The starting design is an 84-residue minibinder that lays its first helix and the edge of its sheet against a largely helical face of the target, a TCA17-like protein from Saccharomycetaceae. Every structure and every effect on binding described here is computed, not measured.

Target: MSLVPCFVSLIDELDKPILIYVPNETENELNDVLKYNVLSNISLDYFESPLITWTSLDTKPLLKSIFQLEGVSVFGMLIKQTGLKIVIGFAQNTLNGGDDELKEIDQIFESVRKIYVRVKCNPLIANGDEISTVESLERKFDELFTSTEVEL

Starting design: MSKASKFLMEIWNIKGEVAEKYNVKIRFFHSKEGGTIILEIGIKSNGKPLPDEEYEKVAKELFERFKEKIKKFDIDIELKAERR

This is the structural model for those sequences.
Amino acid sequence: MSLVPCFVSLIDELDKPILIYVPNETENELNDVLKYNVLSNISLDYFESPLITWTSLDTKPLLKSIFQLEGVSVFGMLIKQTGLKIVIGFAQNTLNGGDDELKEIDQIFESVRKIYVRVKCNPLIANGDEISTVESLERKFDELFTSTEVEL
Amino acid sequence: MSKASKFLMEIWNIKGEVAEKYNVKIRFFHSKEGGTIILEIGIKSNGKPLPDEEYEKVAKELFERFKEKIKKFDIDIELKAERR
């Protein structure tokens, strides 16, 4: 996978954050981490907008480009069945405008959604304990986004 | 989880508590002036901005709680009212 997000946010049906994940957070400046969290919060207004269609006629979630701000392109997906909101930002300098870019982004959303479902439905996770859920999500996102770029 | 991430999770939870208490919607906006992050705070009821007096009541509680967290976590961020 060649495209790496600058943040991945999971937000529940009550607009409470489940996780705001920043790949390689220890390498990011405080300002960038704060910016990504604010961008995730801004996205909430777009999920409420009547002008945006979040599902197809057959109820399939649609990937939407929501806005671009401060060098970050922000995309969103609403899982209407559960109210889960997925918000993923990409640094604009990592987007090359190629024809397959949206397909790559869609595959990232699919991977994030799959990870979330697997963690939430995994009986080995302590009975839905929020701390264990967050820790499991962070580990799986680390495996997906951060551990494969340096081959030693 | 980083100090900044813990701070922002607490800020988001306080937003939810205050929004529930006053039956309003609270939204964050981001800007940056001279290297300082500015967190701008909009408060609406029924899709409309609050009248100034109601806004000030809600914002006073919200900003006091946010400032406590800014100090606790030593975060370099400034709070600003949006659309009074």

On the binder's first helix, Phe7 and Leu8 lie against target Leu34, while Trp12 settles among target Ile11, Pro17, Ile20, Ser40, Asn41 and Leu44. Binder Ser2 and Ser5 hydrogen-bond to target Glu25. From the first strand, binder Lys25 and Arg27 reach the acidic patch formed by target Asp45 and Glu48. Each candidate is compared with the reference, the best design so far, and all substitutions are in the binder.

Q: Binder Phe28 rests on target Asn41 and hydrogen-bonds to it through the backbone, while loop residue Asp76 grazes target Leu30. Do F28M and D76L together compromise predicted binding?

A: Yes, they do, and the reference stays. The candidate has no reliable modelled placement on the target, so its contacts cannot explain the loss or assign it to either substitution.

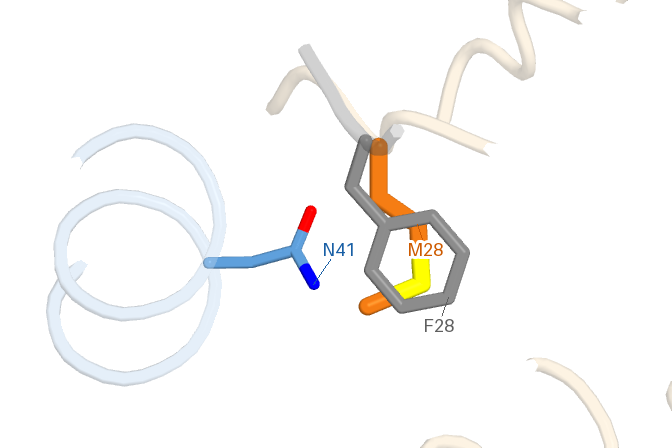
F28M beside target Asn41, with the old side chain gray, the new one orange and the target blue. Only one of the repeated predictions is pictured each time, with dashes for its possible hydrogen bonds; only those that persist from model to model count as bonds in the text.

Q: Leu8, on the binder's first helix, lies against target Leu34 and Asn37. What's the predicted binding verdict on L8F?

A: Strongly favorable, and L8F enters the reference. Phe8 keeps both partners and adds target Val33. Elsewhere, binder Trp12 leaves target Ile11 and gains a hydrogen bond to Asn37, while binder Leu39 and Ile77 meet target Leu34 and Leu30, respectively. The broad ring probably covers this hydrophobic stretch of helix more fully than leucine does.

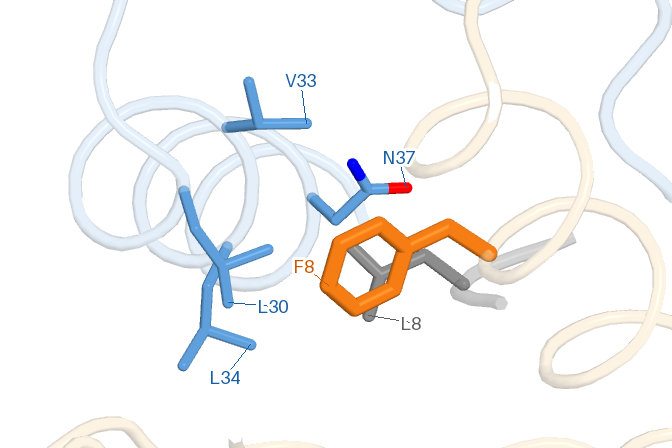
L8F with target Leu30, Val33, Leu34 and Asn37.

Q: One helical turn earlier, binder Ala4 now only brushes target Leu30 and Val33. What is the expected binding consequence of A4L?

A: Improvement. Leu4 sits firmly against both residues, and binder Met1 picks up target Val134. The longer nonpolar side chain seems to fill space that alanine's methyl group leaves open. A4L is carried forward.

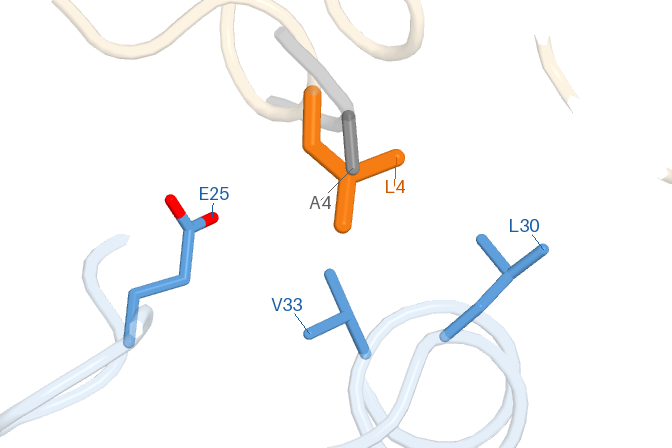
A4L with target Glu25, Leu30 and Val33.

Q: Binder Phe8 spans target Val33, Leu34 and Asn37. If the reference acquires F8I, which way would predicted binding move?

A: Sharply downward, and no dependable pose emerges. Isoleucine is hydrophobic too, but it is smaller and branches next to the backbone, so it plausibly cannot cover the same surface. With phenylalanine also ahead of leucine, size and shape appear to matter here. Phe8 stays.

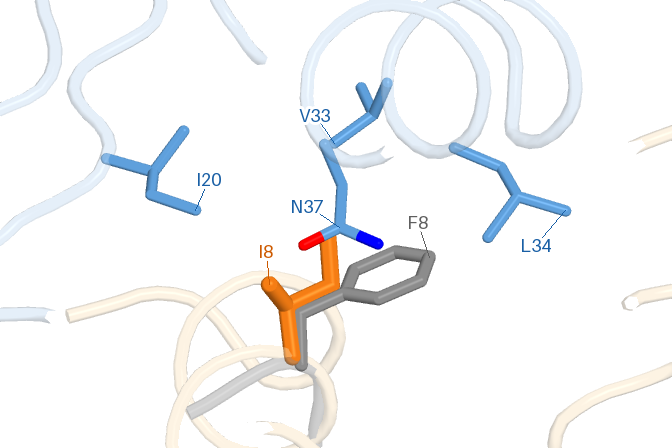
F8I with target Ile20, Val33, Leu34 and Asn37.

Q: Asn13, on the binder's first helix, skims target Lys16 and Pro17. Does N13R compromise modelled binding?

A: No, it roughly matches the reference, which is retained. Arg13 finds no lasting partner, suggesting that this position lies at the margin of the interface.

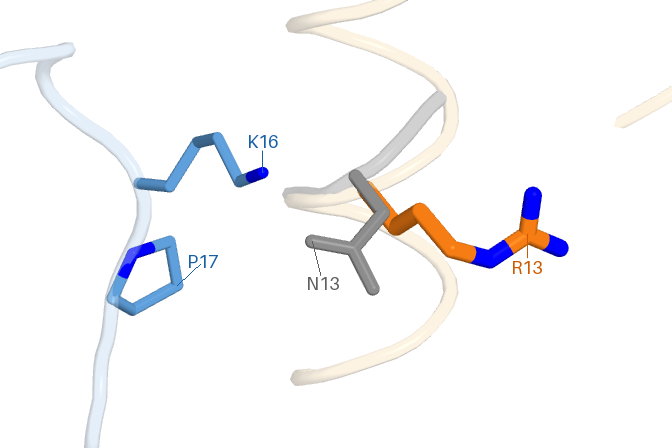
N13R near target Lys16 and Pro17.

Q: His30, on the binder's first strand, hydrogen-bonds to target Asn31 and Glu70 and leans on Leu34, Lys35 and Val38. What's the computed verdict on H30K?

A: Indifferent: no real change, and the substitution is not adopted here. Lys30 keeps the bond to Asn31, still lies along Leu34 and Lys35, and forms a salt bridge with Glu70. It gives up Val38, however, and binder Leu39 loses target Leu34. The gains and losses may simply cancel.

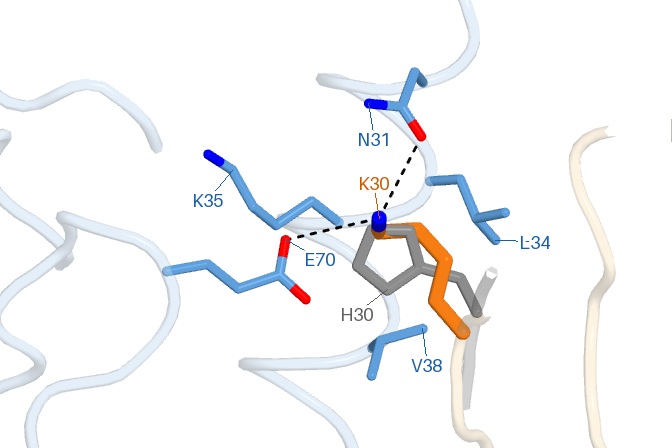
H30K with target Asn31, Leu34, Lys35, Val38 and Glu70.

Q: Binder Lys15, on the first helix, lightly touches target Asp15, Asn41 and Leu44, while binder Lys25 forms a salt bridge with target Glu48. What verdict describes the predicted consequence of K15S with K25H?

A: Decline, and a large one, so both lysines stay. Ser15 has no persistent contact, His25 only grazes Glu48, and binder Trp12 loses its hydrogen bond to target Asn37. Removing positive charge near acidic target residues is a plausible cause, but the two substitutions cannot be separated.

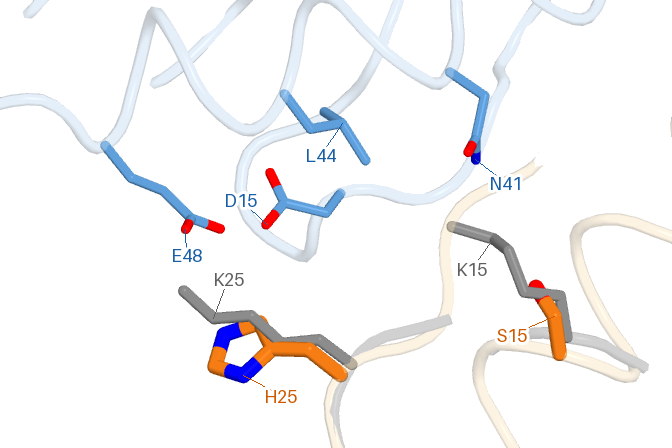
K25H and K15S with target Asp15, Asn41, Leu44 and Glu48.

Q: Binder His30 still bonds to target Asn31 and Glu70, and Lys44, on the binder's second strand, has no regular target partner. If the reference acquires both H30K and K44R, where would predicted binding go?

A: Upward, and both are carried forward. Lys30 again bonds to Asn31 and pairs with Glu70, and Arg44 makes a new salt bridge with target Asp45. Since H30K alone is neutral against the same reference, the gain probably comes from K44R, perhaps helped by Lys30. Arginine's longer reach and broad charged end may engage a carboxylate that lysine misses.

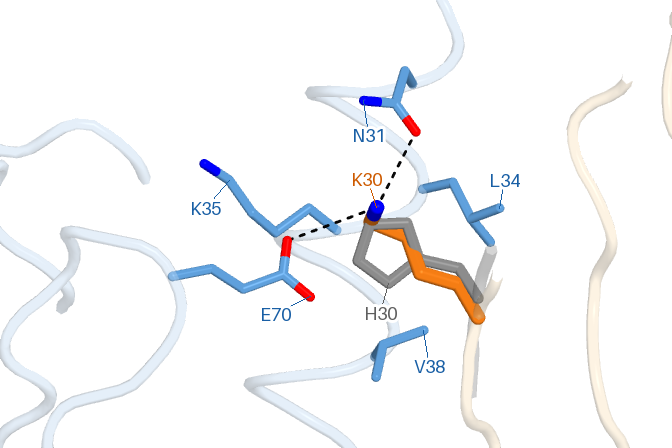
H30K with target Asn31, Leu34, Lys35, Val38 and Glu70.

Q: Binder Lys15 remains in light contact with target Asp15, Asn41 and Leu44, and binder Phe28 rests on target Val38 and Asn41. Do K15N and F28M compromise expected binding?

A: No, the candidate is about level, and the reference stands. Asn15 makes no stable contact. Met28 trades Val38 for target Asn37 but keeps both the packing and the backbone hydrogen bond at Asn41. In this setting, neither the charge at 15 nor the ring at 28 looks essential.

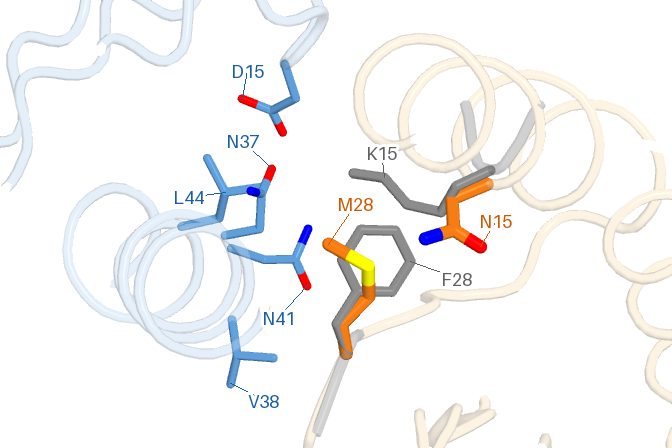
F28M and K15N with target Asp15, Asn37, Val38, Asn41 and Leu44.

Q: Val58, on the binder's second helix, has no consistent contact with the target. What's the predicted verdict on V58A?

A: Indifferent, and Val58 is kept. Ala58 also stays clear of the target, and the binder apparently tolerates the smaller side chain.

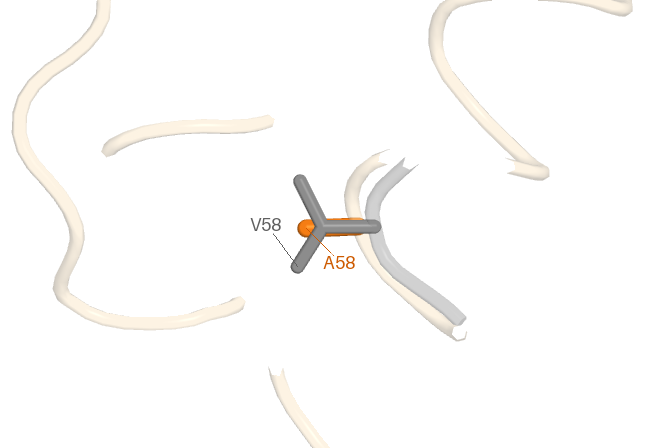
V58A, with no target residue close enough to be drawn.

Q: Met1, at the binder's tip, rests on target Val134. What is the modelled binding consequence of M1P?

A: None, essentially, so the reference holds. Pro1 only brushes target Val134, Glu135 and Glu138, and binder Ser5 loses its hydrogen bond to target Glu25. These contacts near the chain's end probably contribute little.

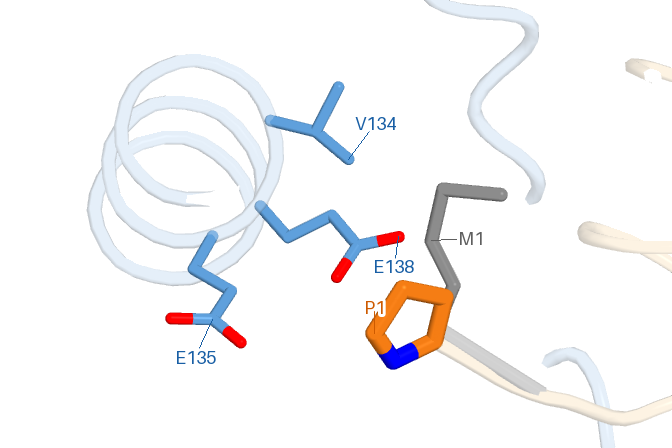
M1P with target Val134, Glu135 and Glu138.

Q: Binder Arg27 lies across target Asn41, Leu44 and Asp45 and forms salt bridges with Asp45 and Glu48. Ile37, on the binder's second strand, contacts target Leu30 and Asn31. With R27S and I37Y, which way would predicted binding move?

A: Downward, and neither is kept. Ser27 merely grazes Asn41 and Asp45, while Tyr37 holds Asn31 but loses Leu30. The missing salt bridges are a likely cause, though the tyrosine may share the cost.

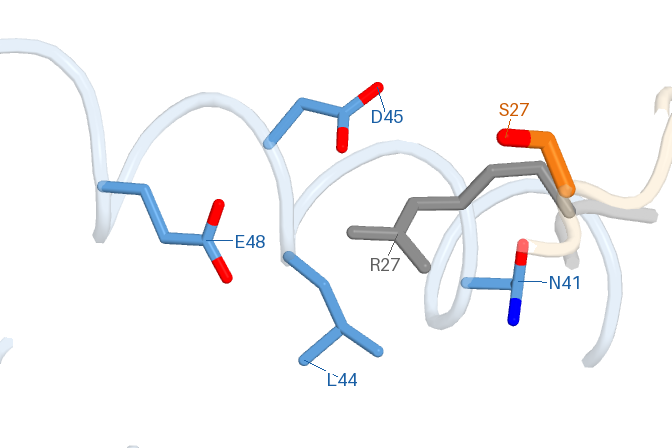
R27S with target Asn41, Leu44, Asp45 and Glu48.

Q: Binder Asn13 still skims target Lys16 and Pro17. Does N13D compromise predicted binding?

A: No, it is on a par with the reference, which is unchanged. Asp13 brushes Lys16 without forming a salt bridge. Neither a positive nor a negative charge makes much difference here, as fits a peripheral position.

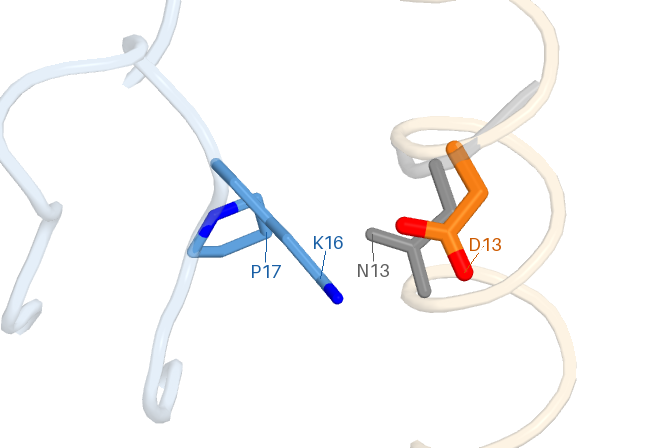
N13D near target Lys16 and Pro17.

Q: Binder Arg27 pairs with target Asp45 and Glu48 and lies over Asn41 and Leu44. What's the computed verdict on R27A alone?

A: Unfavorable: weaker predicted binding, so Arg27 stays. Ala27 retains only a faint touch on Asn41. Binder Lys25 picks up Asp45 and Trp12 regains target Leu44, but these do not make up the loss. This single substitution shows that arginine matters in the model, probably for both its charge and its long packing surface.

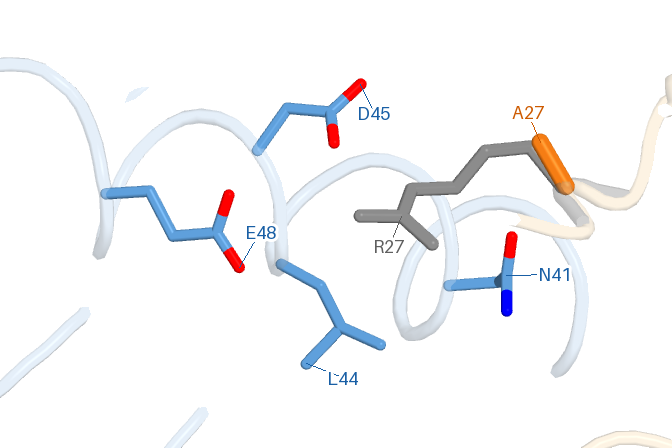
R27A with target Asn41, Leu44, Asp45 and Glu48.

Q: Binder Lys15 sits at the fringe of target Asp15, Asn41 and Leu44. What is the expected consequence of K15L?

A: Decline. The predicted drop is steep, and Lys15 is retained. Leu15 just reaches Asn41, and binder Arg27 no longer packs against target Asp45, small shifts that do not explain so large an effect. Lost charge alone seems insufficient, because the candidate with asparagine here holds level. A nonpolar side chain may suit these partly polar surroundings poorly.

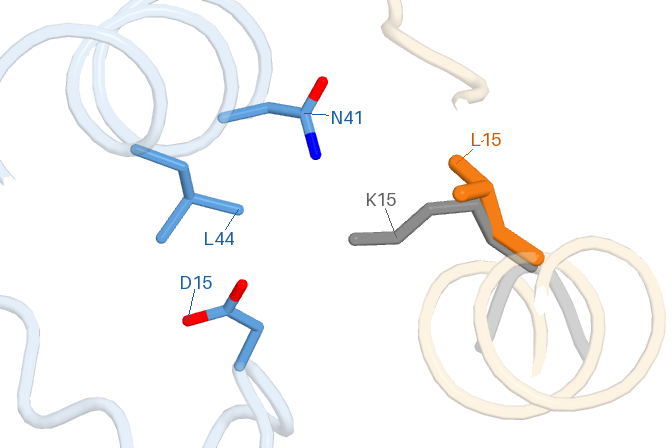
K15L with target Asp15, Asn41 and Leu44.

Q: Binder Ser5 hydrogen-bonds to target Glu25, and Phe29, on the binder's first strand, grazes target Val38. If the reference acquires S5H and F29V, which way would modelled binding move?

A: Far downward, and both are dropped. His5 only brushes target Ile20, Glu25 and Val33, and Val29 does the same with Val38 and Ile42. Binder Ser2 and Ser5 no longer bond to Glu25, and binder Lys30 loses its bond to target Asn31. Histidine may crowd the start of the helix, or losing the phenylalanine ring may unsettle the binder's sheet. The pair leaves this open.

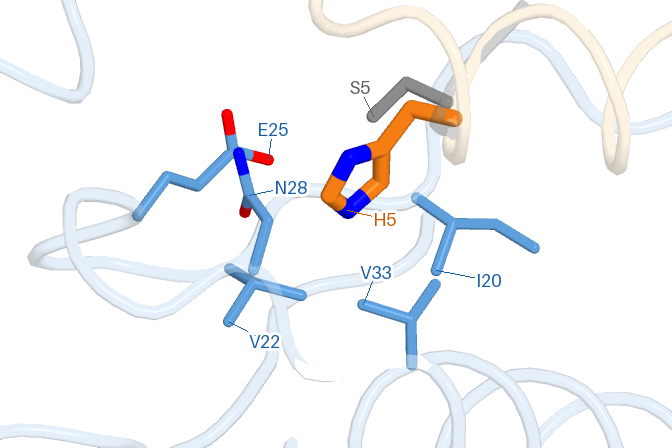
S5H with target Ile20, Val22, Glu25, Asn28 and Val33.

Q: Binder Lys25 pairs with target Glu48, and binder Asp76 lightly touches target Leu30. Do K25R and D76G compromise predicted binding?

A: Yes, and the reference stands. Arg25 forms salt bridges with both target Asp45 and Glu48, and Gly76 still grazes Leu30, so the contacts do not account for the decline. Glycine might loosen the binder's loop, but neither substitution is tested alone.

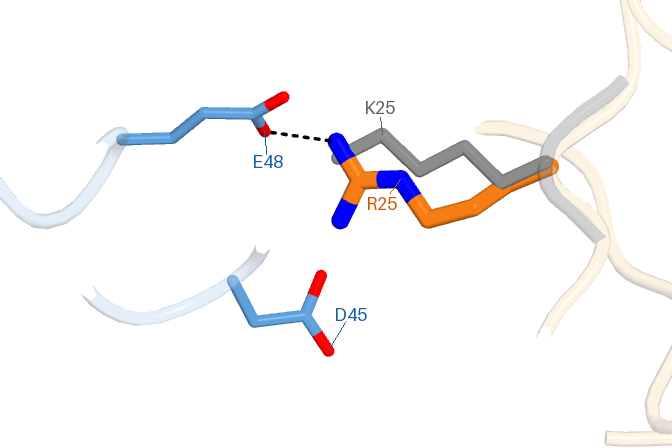
K25R with target Asp45 and Glu48.

Q: Binder Phe28 rests on target Val38 and Asn41, with a backbone hydrogen bond to the latter. Binder Lys30 bonds to target Asn31, lies along Leu34 and Lys35, and pairs with Glu70. What's the predicted verdict on F28Y with K30M?

A: Unfavorable, and neither is adopted. Tyr28 keeps the packing but loses the backbone bond. Met30 spreads over target Lys35, Val38, Leu39, Leu69 and Glu70, giving up the hydrogen bond and salt bridge. Binder Trp12 also loses its bond to target Asn37. The new packing apparently fails to replace these polar links, though either substitution could be responsible.

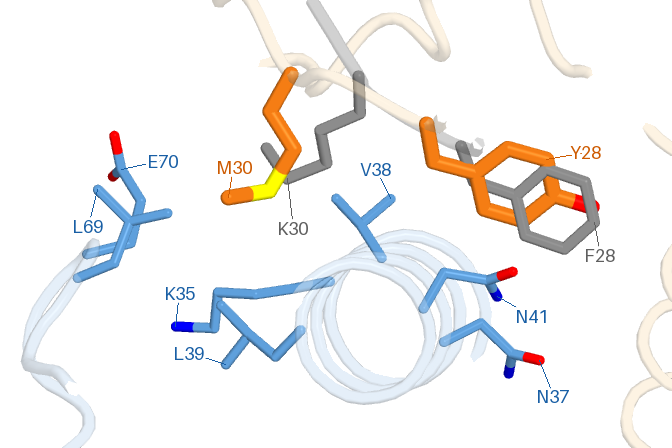
K30M and F28Y with target Lys35, Asn37, Val38, Leu39, Asn41, Leu69 and Glu70.

The best design overall carries A4L, L8F, H30K and K44R. It is predicted to bind far better than the starting design, with a confidently modelled interface.

Final design: MSKLSKFFMEIWNIKGEVAEKYNVKIRFFKSKEGGTIILEIGIRSNGKPLPDEEYEKVAKELFERFKEKIKKFDIDIELKAERR

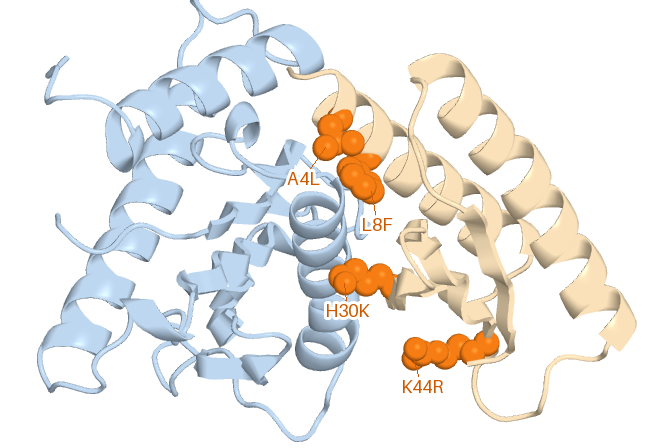
The whole final complex, with the target pale blue, the binder pale orange and the side chains that differ from the start as orange spheres.

The predictions favor a binder that covers the target's hydrophobic patch at Leu30, Val33 and Leu34 generously, with leucine at binder position 4 and phenylalanine at 8. Binder Trp12 fills the neighboring site around target Pro17, Ile20 and Asn41, although it is never varied here. Opposite target Asp45 and Glu48, they favor long, positively charged side chains: arginine at 27 and probably at 44, alongside Lys25.

Between these regions, the favored designs keep the backbone hydrogen bond from binder position 28 to target Asn41, with phenylalanine or, in one setting, methionine. They also have histidine or lysine at 30, bonding to target Asn31 and Glu70. Binder positions 1, 13 and 58 tolerate the changes tried.

The predictions argue against isoleucine at binder position 8, a short side chain at 27 and leucine at 15. Changes at 5, 25, 29, 37 and 76 call for caution, since they fare poorly but are tried only in pairs.